Interviewer: The target is UPF0102 protein DF427_08885, from a Moraxellaceae bacterium.

Target sequence: MEWQPPFSPPSLPDRQQAGAEAELSARHHLEQHGCQFVCANYRSRRGEIDLVMTHHNRLLFIEVRMRRHEAFGGAAGSITYAKQQKVIACARAFLHHHPQFYNHDCRFDVVTLQRLQHSWQIDWLPDAFTT

Starting binder: MEKIFAEFFPYEEKKGIYFGLQFEYKGDFYHLPSYEYNKKTKKLKILSEPLDPDLPKSIYKSGEKYFEKQIKKYLKKLQ

The predicted pose of the binder on its target:
């Protein structure tokens, strides 16, 4: 069995290179606002988490969403109940494998991004849903 | 030979560094037990237990060898 890092070339055969750019932009935005990066694209059998970060001893499970220009504001924090349950289940798997965070308060946040001409409009929505 | 693409993620704190490894095997995602490196004592410690009975022991064993190599490589860069 040969083990290697994921994908040598930066272009993945995934569907959205723009999604990868948005996630990196969200991470940098949160870092500029005092968050510390833990990991990206944490996956389990039950779901996935786009970003895991800390802020003031709080563990943040973050969903990154790109929105269309005309959908600004109205659907920014809306995540289906089914998607919320997948993120929550994946967060439980994360905590099981990383017991150093057992005493952290946890929060589920959303970061929305809208592509502008030369930049991103980024909105950080703390506590977007709960268990 | 089959290939496993694994994502290695270090997380550095003030007193220690934590390590995780996630990978896909036969359509499912798995995680190896995480590690903590204590910066003062320079000791490496396993923090969690394997919980996936469906993952073959040979995969755990080869994955742990890879994971330890990645941890050592990361720690060398900090010297």
């Amino acid at each position: 069995m040969e083990w290697q890092p994921p994908f040598s070339p930066p272009s993945l055969p995934d569907r959205q290179q723009a999604g990868a750019e948005a996630e990196l932009s969200a991470r940098h935005h949160l870092e500029q606002h005092g968050c510390q990066f833990v990991c990206a694209n944490y996956r389990s059998r039950r779901g996935e988490i786009d970003l895991v970060m800390t802020h003031h001893n709080r563990l943040l499970f973050i969903e990154v969403r790109m929105r269309r220009h005309e959908a600004f504001g109205g659907a920014a924090g809306s995540i289906t109940y089914a998607k919320q349950q997948k993120v929550i289940a994946c967060a439980r798997a994360f905590l099981h494998h990383h017991p150093q965070f057992y005493n952290h308060d946890c929060r589920f946040d959303v970061v929305t991004l809208q592509r502008l001409q030369h930049s991103w409009q980024i909105d950080w929505l703390p506590d977007a849903f709960t268990t | 030979m089959e290939k496993i693409f694994a994502e290695f993620f270090p997380y550095e704190e003030k007193k220690g560094i934590y390590f995780g490894l996630q990978f896909e095997y036969k359509g499912d995602f798995y995680h190896l037990p995480s590690y903590e490196y204590n910066k003062k004592t320079k000791k490496l410690k396993i923090l969690s237990e394997p919980l996936d009975p469906d993952l073959p022991k040979s995969i755990y064993k080869s994955g742990e060898k890879y994971f330890e190599k990645q941890i050592k490589k990361y720690l060398k860069k900090l010297q």

Designer: All structures and binding effects here are computed predictions, not measurements.

Interviewer: The first trial changes binder Phe9 to Met, in the first strand, where the ring rests against target Cys39, Tyr42 and His98. What happens?

Designer: It ranks far better and becomes the parent sequence. Met9 keeps only the Cys39 contact, and the binder lets go of target Gln36. However, target Arg45 gains a salt bridge from binder Asp28 and a backbone hydrogen bond with binder Phe29. A flexible side chain may let the sheet settle more comfortably.

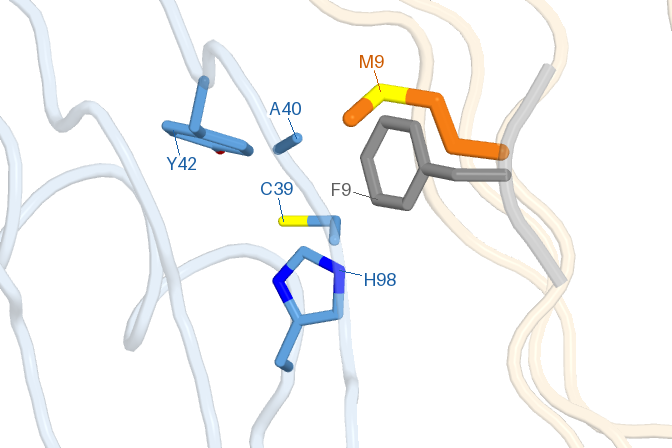
Phe9 to Met beside target Cys39, Tyr42 and His98, with the old side chain gray, the new one orange and target residues blue. Throughout, dashed lines are the polar contacts of just the one model drawn; the text goes by what most predictions agree on, which may be fewer bonds.

Interviewer: Binder Asp54, in a loop, forms a salt bridge with target Arg45. What about Asp54 to Asn?

Designer: The predicted effect is strongly negative. Asn54 only grazes Arg45, which also loses its backbone bond to binder Phe29 and its packing with binder Tyr30. Since the shape hardly changes, the charge probably holds that arginine in place.

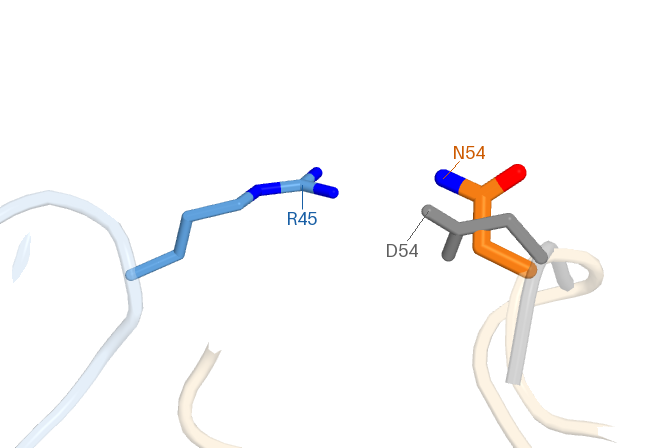
Asp54 to Asn beside target Arg45.

Interviewer: Besides that backbone bond, binder Phe29 in the third strand touches target Arg43 and Ser44. How does Phe29 to Gln fare?

Designer: It ranks far worse, and the binder has no reliable placement. Gln could make the same backbone bond, so the ring's packing may be what steadies this strand.

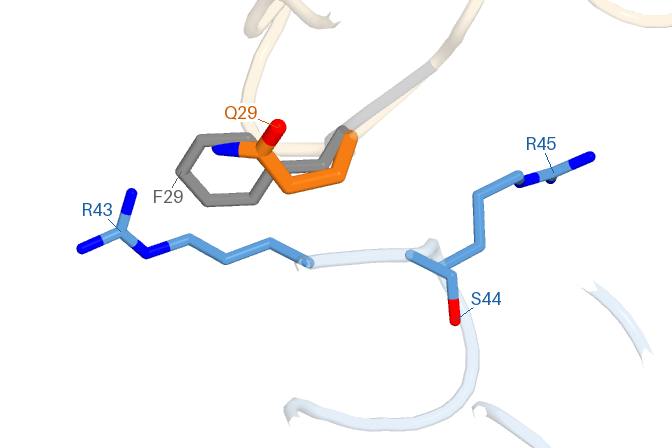
Phe29 to Gln, overlaid on the parent's pose, with target Arg43, Ser44 and Arg45.

Interviewer: Next, binder Leu51 to Gln comes with Tyr66 to Ser. The loop leucine touches target Ala93 and His96, and the helix tyrosine touches target Trp3 and Gln4.

Designer: The pair ranks worse. Gln51 contacts target His97 instead, and Ser66 reaches only Trp3. Both mutations give up nonpolar surface, so either could be responsible.

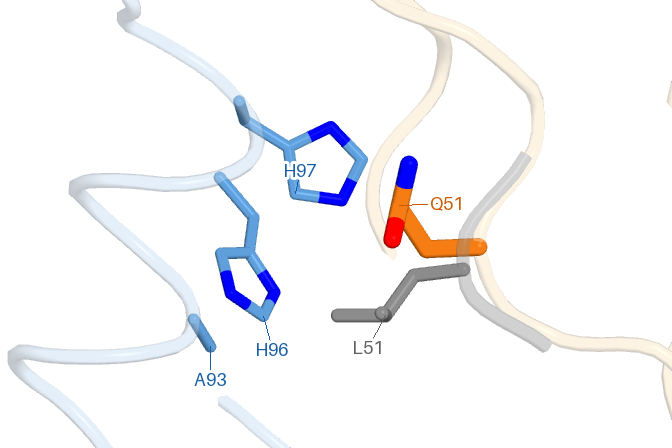
Leu51 to Gln near target Ala93, His96 and His97.

Interviewer: What about binder Tyr11 to Phe with Ser48 to Gly? Tyr11, in the first strand, lies against target Val38 and Phe101. Ser48, in a loop, touches target His96 and hydrogen-bonds to His97.

Designer: Together they rank far worse. Phe11 keeps its contacts and adds target Phe37, but Gly48 has no stable contact, and neighboring Glu49 loses its backbone hydrogen bond to target His96. I suspect a loosened loop, though the mutations aren't separated.

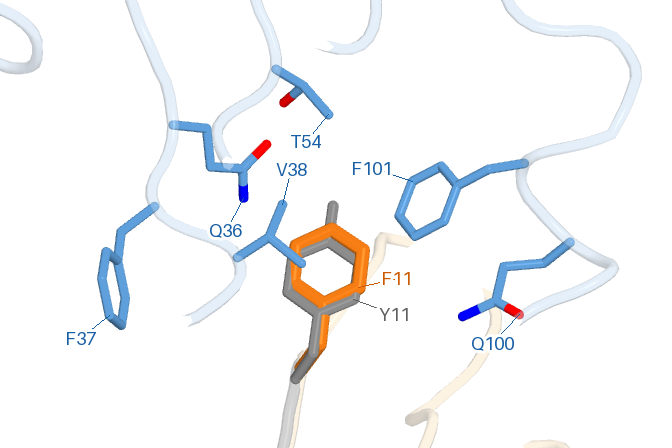
Tyr11 to Phe near target Phe37, Val38 and Phe101.

Interviewer: Binder His31, in the third strand, meets target Tyr42 and His97 and hydrogen-bonds to the backbone of Arg43. What does His31 to Ile do?

Designer: It has a large negative predicted effect, leaving the binding mode uncertain. Isoleucine's side chain cannot hydrogen-bond, which may leave the target backbone without a partner.

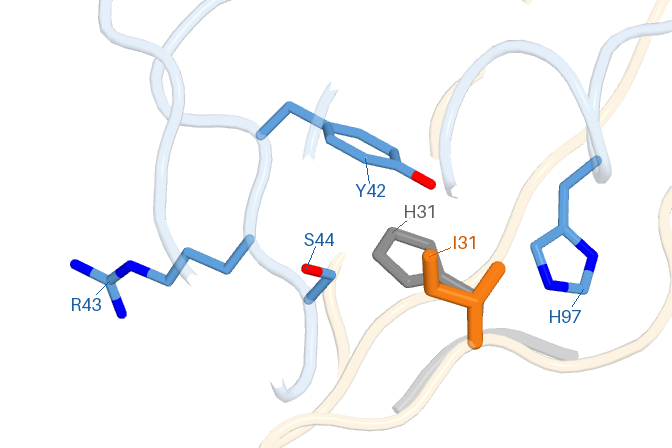
His31 to Ile near target Tyr42, Arg43 and His97.

Interviewer: The binder's Met1 touches the target's own Met1. And with binder Met1 to Phe?

Designer: The ranking is about level, so the parent sequence stays. The ring makes little contact with target Met1, while binder Glu7 gains a salt bridge to target Arg43. This terminal side chain seems to contribute little.

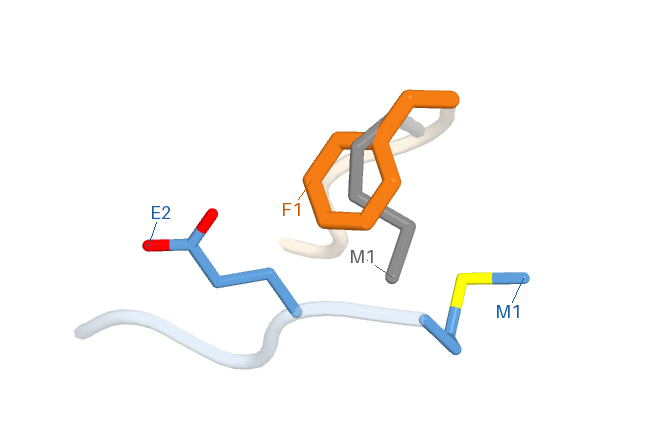
Binder Met1 to Phe beside target Met1 and Glu2.

Interviewer: Now take binder Glu49 to Tyr with Tyr66 to Ile. Glu49 bonds through its backbone to target His96, and Tyr66 covers target Trp3 and Gln4.

Designer: That ranks far worse, with no dependable pose to read contacts from. A bulky ring might disturb the loop, or isoleucine might cover Trp3 poorly, but both are guesses.

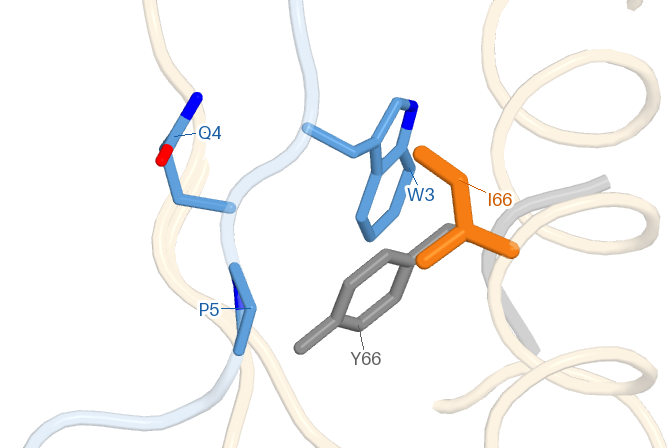
Tyr66 to Ile near target Trp3, Gln4 and Pro5.

Interviewer: Suppose binder Phe29 to Gln is paired with Tyr66 to Thr, replacing one ring on target Arg43 and Ser44 and another on Trp3 and Gln4?

Designer: The predicted effect is strongly negative, and the binder's position is unresolved. Phe29 to Gln does that alone, so this says little about Thr66.

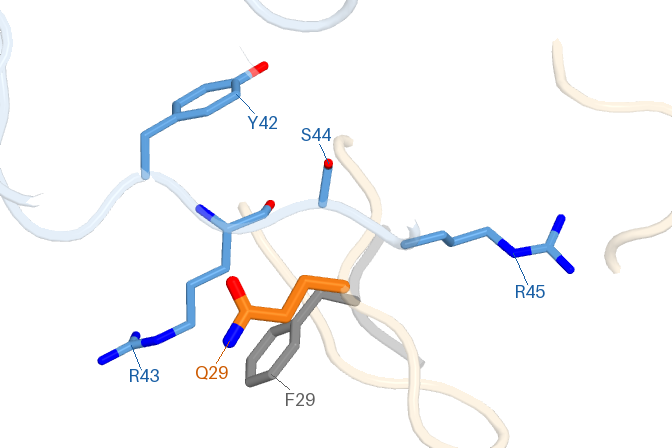
Phe29 to Gln, overlaid on the parent's pose, with target Tyr42 through Arg45.

Interviewer: Another trial combines binder Glu12 to Lys with Phe29 to Ala. Glu12 has no lasting target contact, while Phe29 lies along target Arg43 to Arg45.

Designer: It ranks far worse and yields no trustworthy pose. Losing the ring is the likelier cause, given the Gln result, though the charge reversal may contribute.

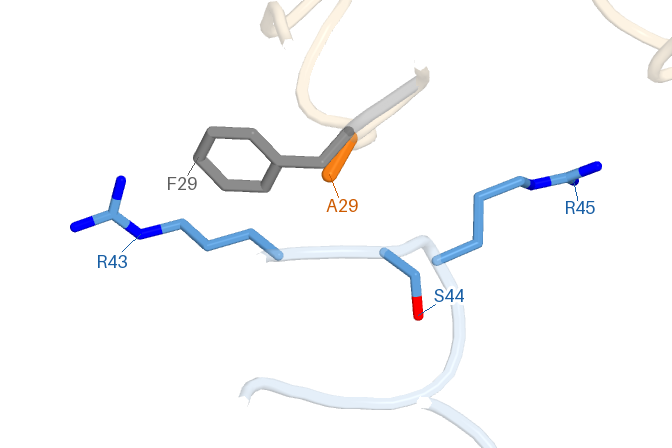
Phe29 to Ala, overlaid on the parent's pose, with target Arg43, Ser44 and Arg45.

Interviewer: Against that same target stretch, how does binder Phe29 to Tyr do?

Designer: It ranks worse, though less severely than Gln. Tyr29 still touches Arg43 and Ser44 but loses the backbone bond to Arg45. A ring seems to preserve the docking, while the added hydroxyl may nudge the strand out of line.

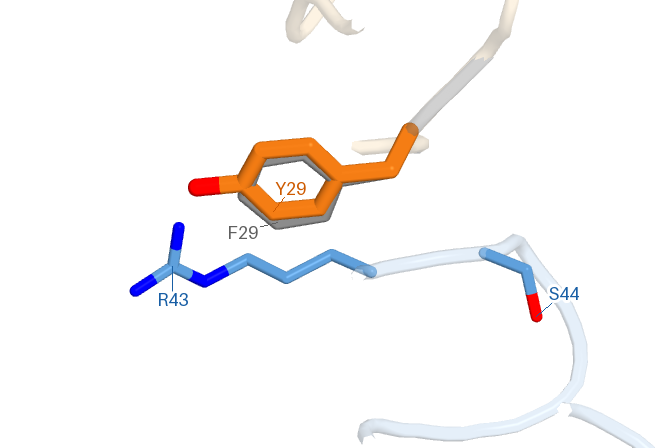
Phe29 to Tyr beside target Arg43 and Ser44.

Interviewer: In the second strand, binder Tyr18 leans on target Gln100. What follows from Tyr18 to Ser?

Designer: A large negative predicted effect, with no clear docking arrangement. That contact alone hardly explains so much, and the ring may also support the binder's own fold.

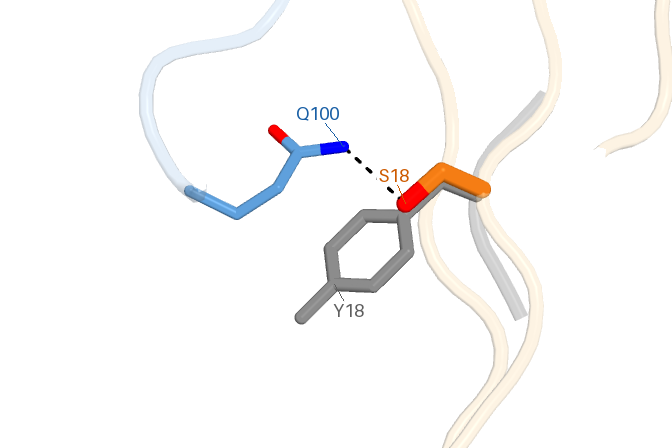
Tyr18 to Ser beside target Gln100.

Interviewer: What about binder Leu51 to Lys, where the leucine meets target Ala93 and His96?

Designer: The design ranks worse. Lys51 finds no steady partner, and target Arg45 loses contacts with binder Phe29 and Tyr30. Lost nonpolar packing is a plausible cause, perhaps compounded by a positive charge near the target's arginines.

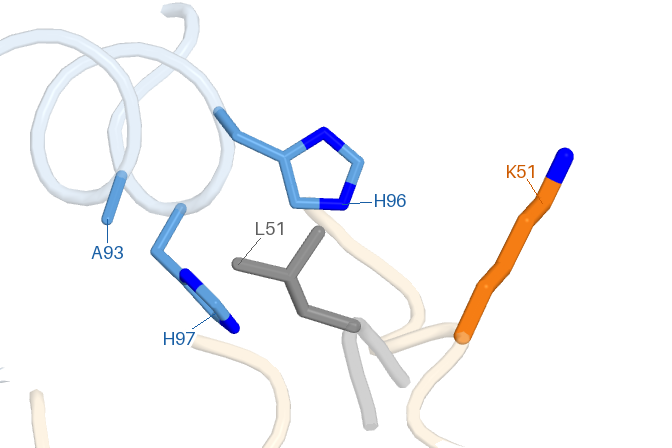
Leu51 to Lys near target Ala93, His96 and His97.

Interviewer: And binder Leu51 to Phe at that site, together with Ala6 to Tyr? Ala6, in the first strand, touches target Trp3 and pairs backbones with Gln4.

Designer: This combination ranks far worse, and the pose shifts. Phe51 adds target Arg46 and His97, but Tyr6 holds no stable contact, and the binder's first two residues lose contacts with the start of the target chain. Tyrosine may be too large for that strand pairing, although Phe51 could share the blame.

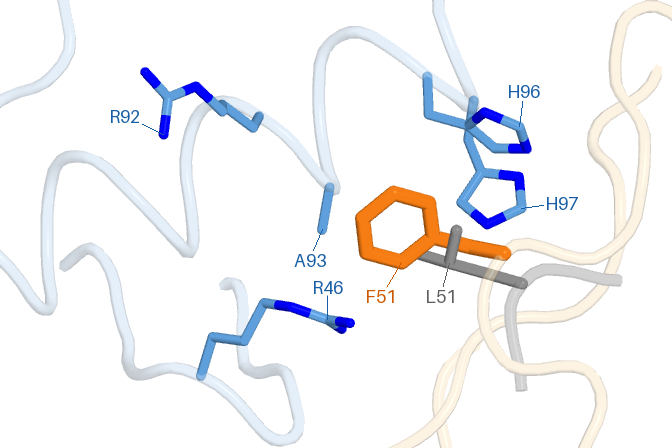
Leu51 to Phe near target Arg46, Ala93, His96 and His97.

Interviewer: Returning to the contact with target Gln100, what does binder Tyr18 to Leu give?

Designer: The predicted effect is strongly negative, and the binder can't be placed with confidence. Neither small, polar Ser nor hydrophobic Leu substitutes, suggesting that tyrosine's ring, reach or hydroxyl placement matters.

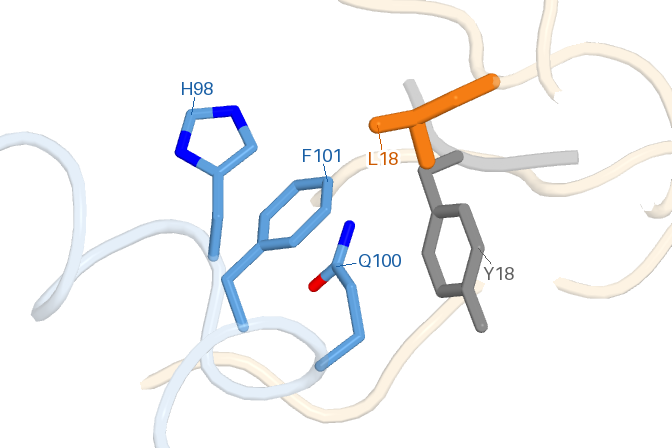
Tyr18 to Leu near target His98, Gln100 and Phe101.

Interviewer: Next is binder Tyr11 to His with Ser62 to Leu. Tyr11 contacts target Val38 and Phe101, while Ser62, in the helix, touches and hydrogen-bonds to target Trp3.

Designer: The ranking barely moves, and neither is kept. His11 retains only Val38, and Leu62 rests on Trp3 without the hydrogen bond. Both positions may be tolerant, or a gain at one may offset a loss at the other.

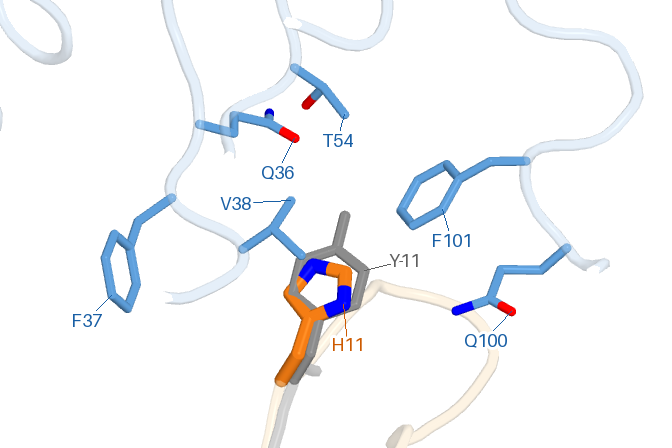
Tyr11 to His near target Phe37, Val38 and Phe101.

Interviewer: How about binder Phe5 to Asn with His31 to Asn? Phe5, in the first strand, lies over target Gln4, Pro6 and Phe7. His31 meets target Tyr42, His97 and the Arg43 backbone.

Designer: The predicted effect is positive, and both join Met9 in the parent sequence. Asn5 hydrogen-bonds to Gln4 and still touches Pro6. Asn31 gives up His97 but keeps the Arg43 bond and adds one to Tyr42. Unlike Ile, it can satisfy this polar site, which may help, but neither mutation can be credited alone.

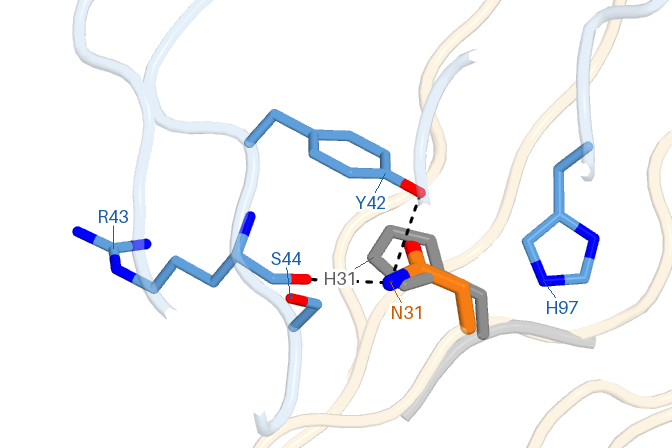
His31 to Asn near target Tyr42, Arg43 and His97.

Interviewer: Binder Glu68 to Lys and Lys73 to Glu reverse two helix charges that have no regular contact with the target. What is the result?

Designer: It ranks about the same as the new parent sequence, which stays. Neither replacement engages the target, probably explaining the neutral effect.

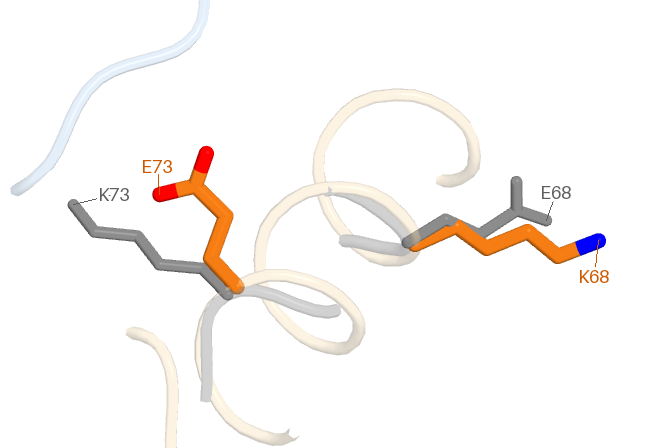
Glu68 to Lys and Lys73 to Glu, with no target residue close enough to show.

Interviewer: And binder Ser58 to Lys with Lys73 to Glu? Ser58, also in the helix, likewise lacks a stable target contact.

Designer: Essentially unchanged, so these aren't carried forward. Both new side chains stay out of the interface. Binder Gln22 loses its packing against target Tyr42, apparently at little cost.

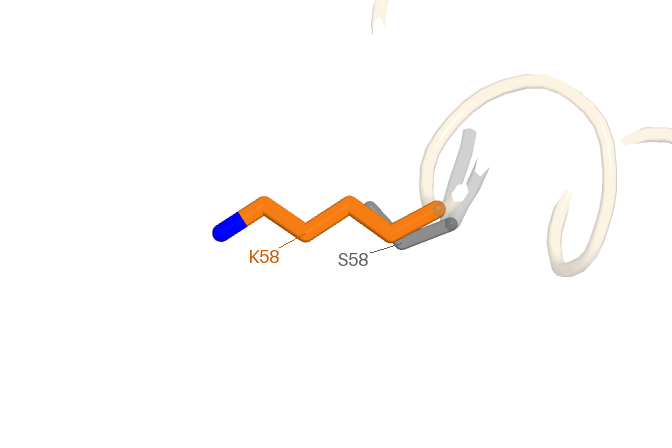
Ser58 to Lys, with no target residue close enough to show.

Interviewer: Which design ranks best overall?

Designer: The one carrying Phe9 to Met, Phe5 to Asn and His31 to Asn. It ranks far better than the start, and its interface is predicted with confidence.

Final binder: MEKINAEFMPYEEKKGIYFGLQFEYKGDFYNLPSYEYNKKTKKLKILSEPLDPDLPKSIYKSGEKYFEKQIKKYLKKLQ

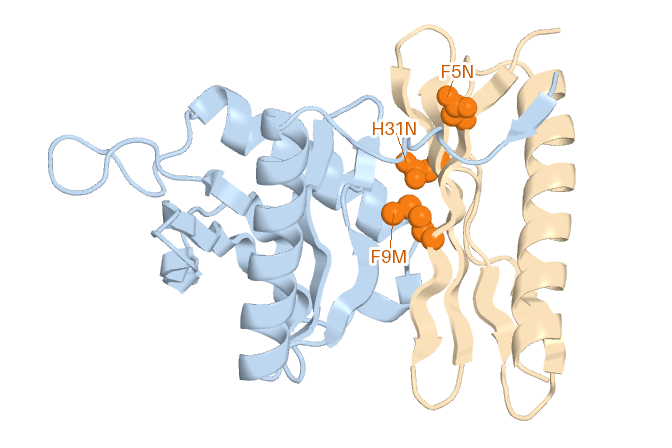
The final complex, with the target pale blue, the binder pale orange and side chains that differ from the start as orange spheres.

Interviewer: So what does this target want from a binder?

Designer: The predictions favor a first strand that pairs backbones with target Glu2 and Gln4, while binder Ile4, Ala6, Ile59 and Tyr66 surround target Trp3. Keeping position 6 small and 66 aromatic looks safest, though that evidence comes from paired mutations. Beside target Cys39, flexible Met is strongly favored over Phe at binder position 9.

Along target Tyr42 to Arg46, they favor Phe at binder position 29, a hydrogen-bonding side chain at 31, and acidic residues near the arginines, especially Asp54. Asn31 is favored in combination with Asn5. Along target Ala93 to Gln100, they favor binder Leu51 and Tyr18, and probably Ser48.

The changes to avoid are removing the rings at binder positions 18 and 29, neutralizing Asp54, and putting Ile at 31 or Lys at 51. Changing charges on the helix away from the interface brings no predicted gain.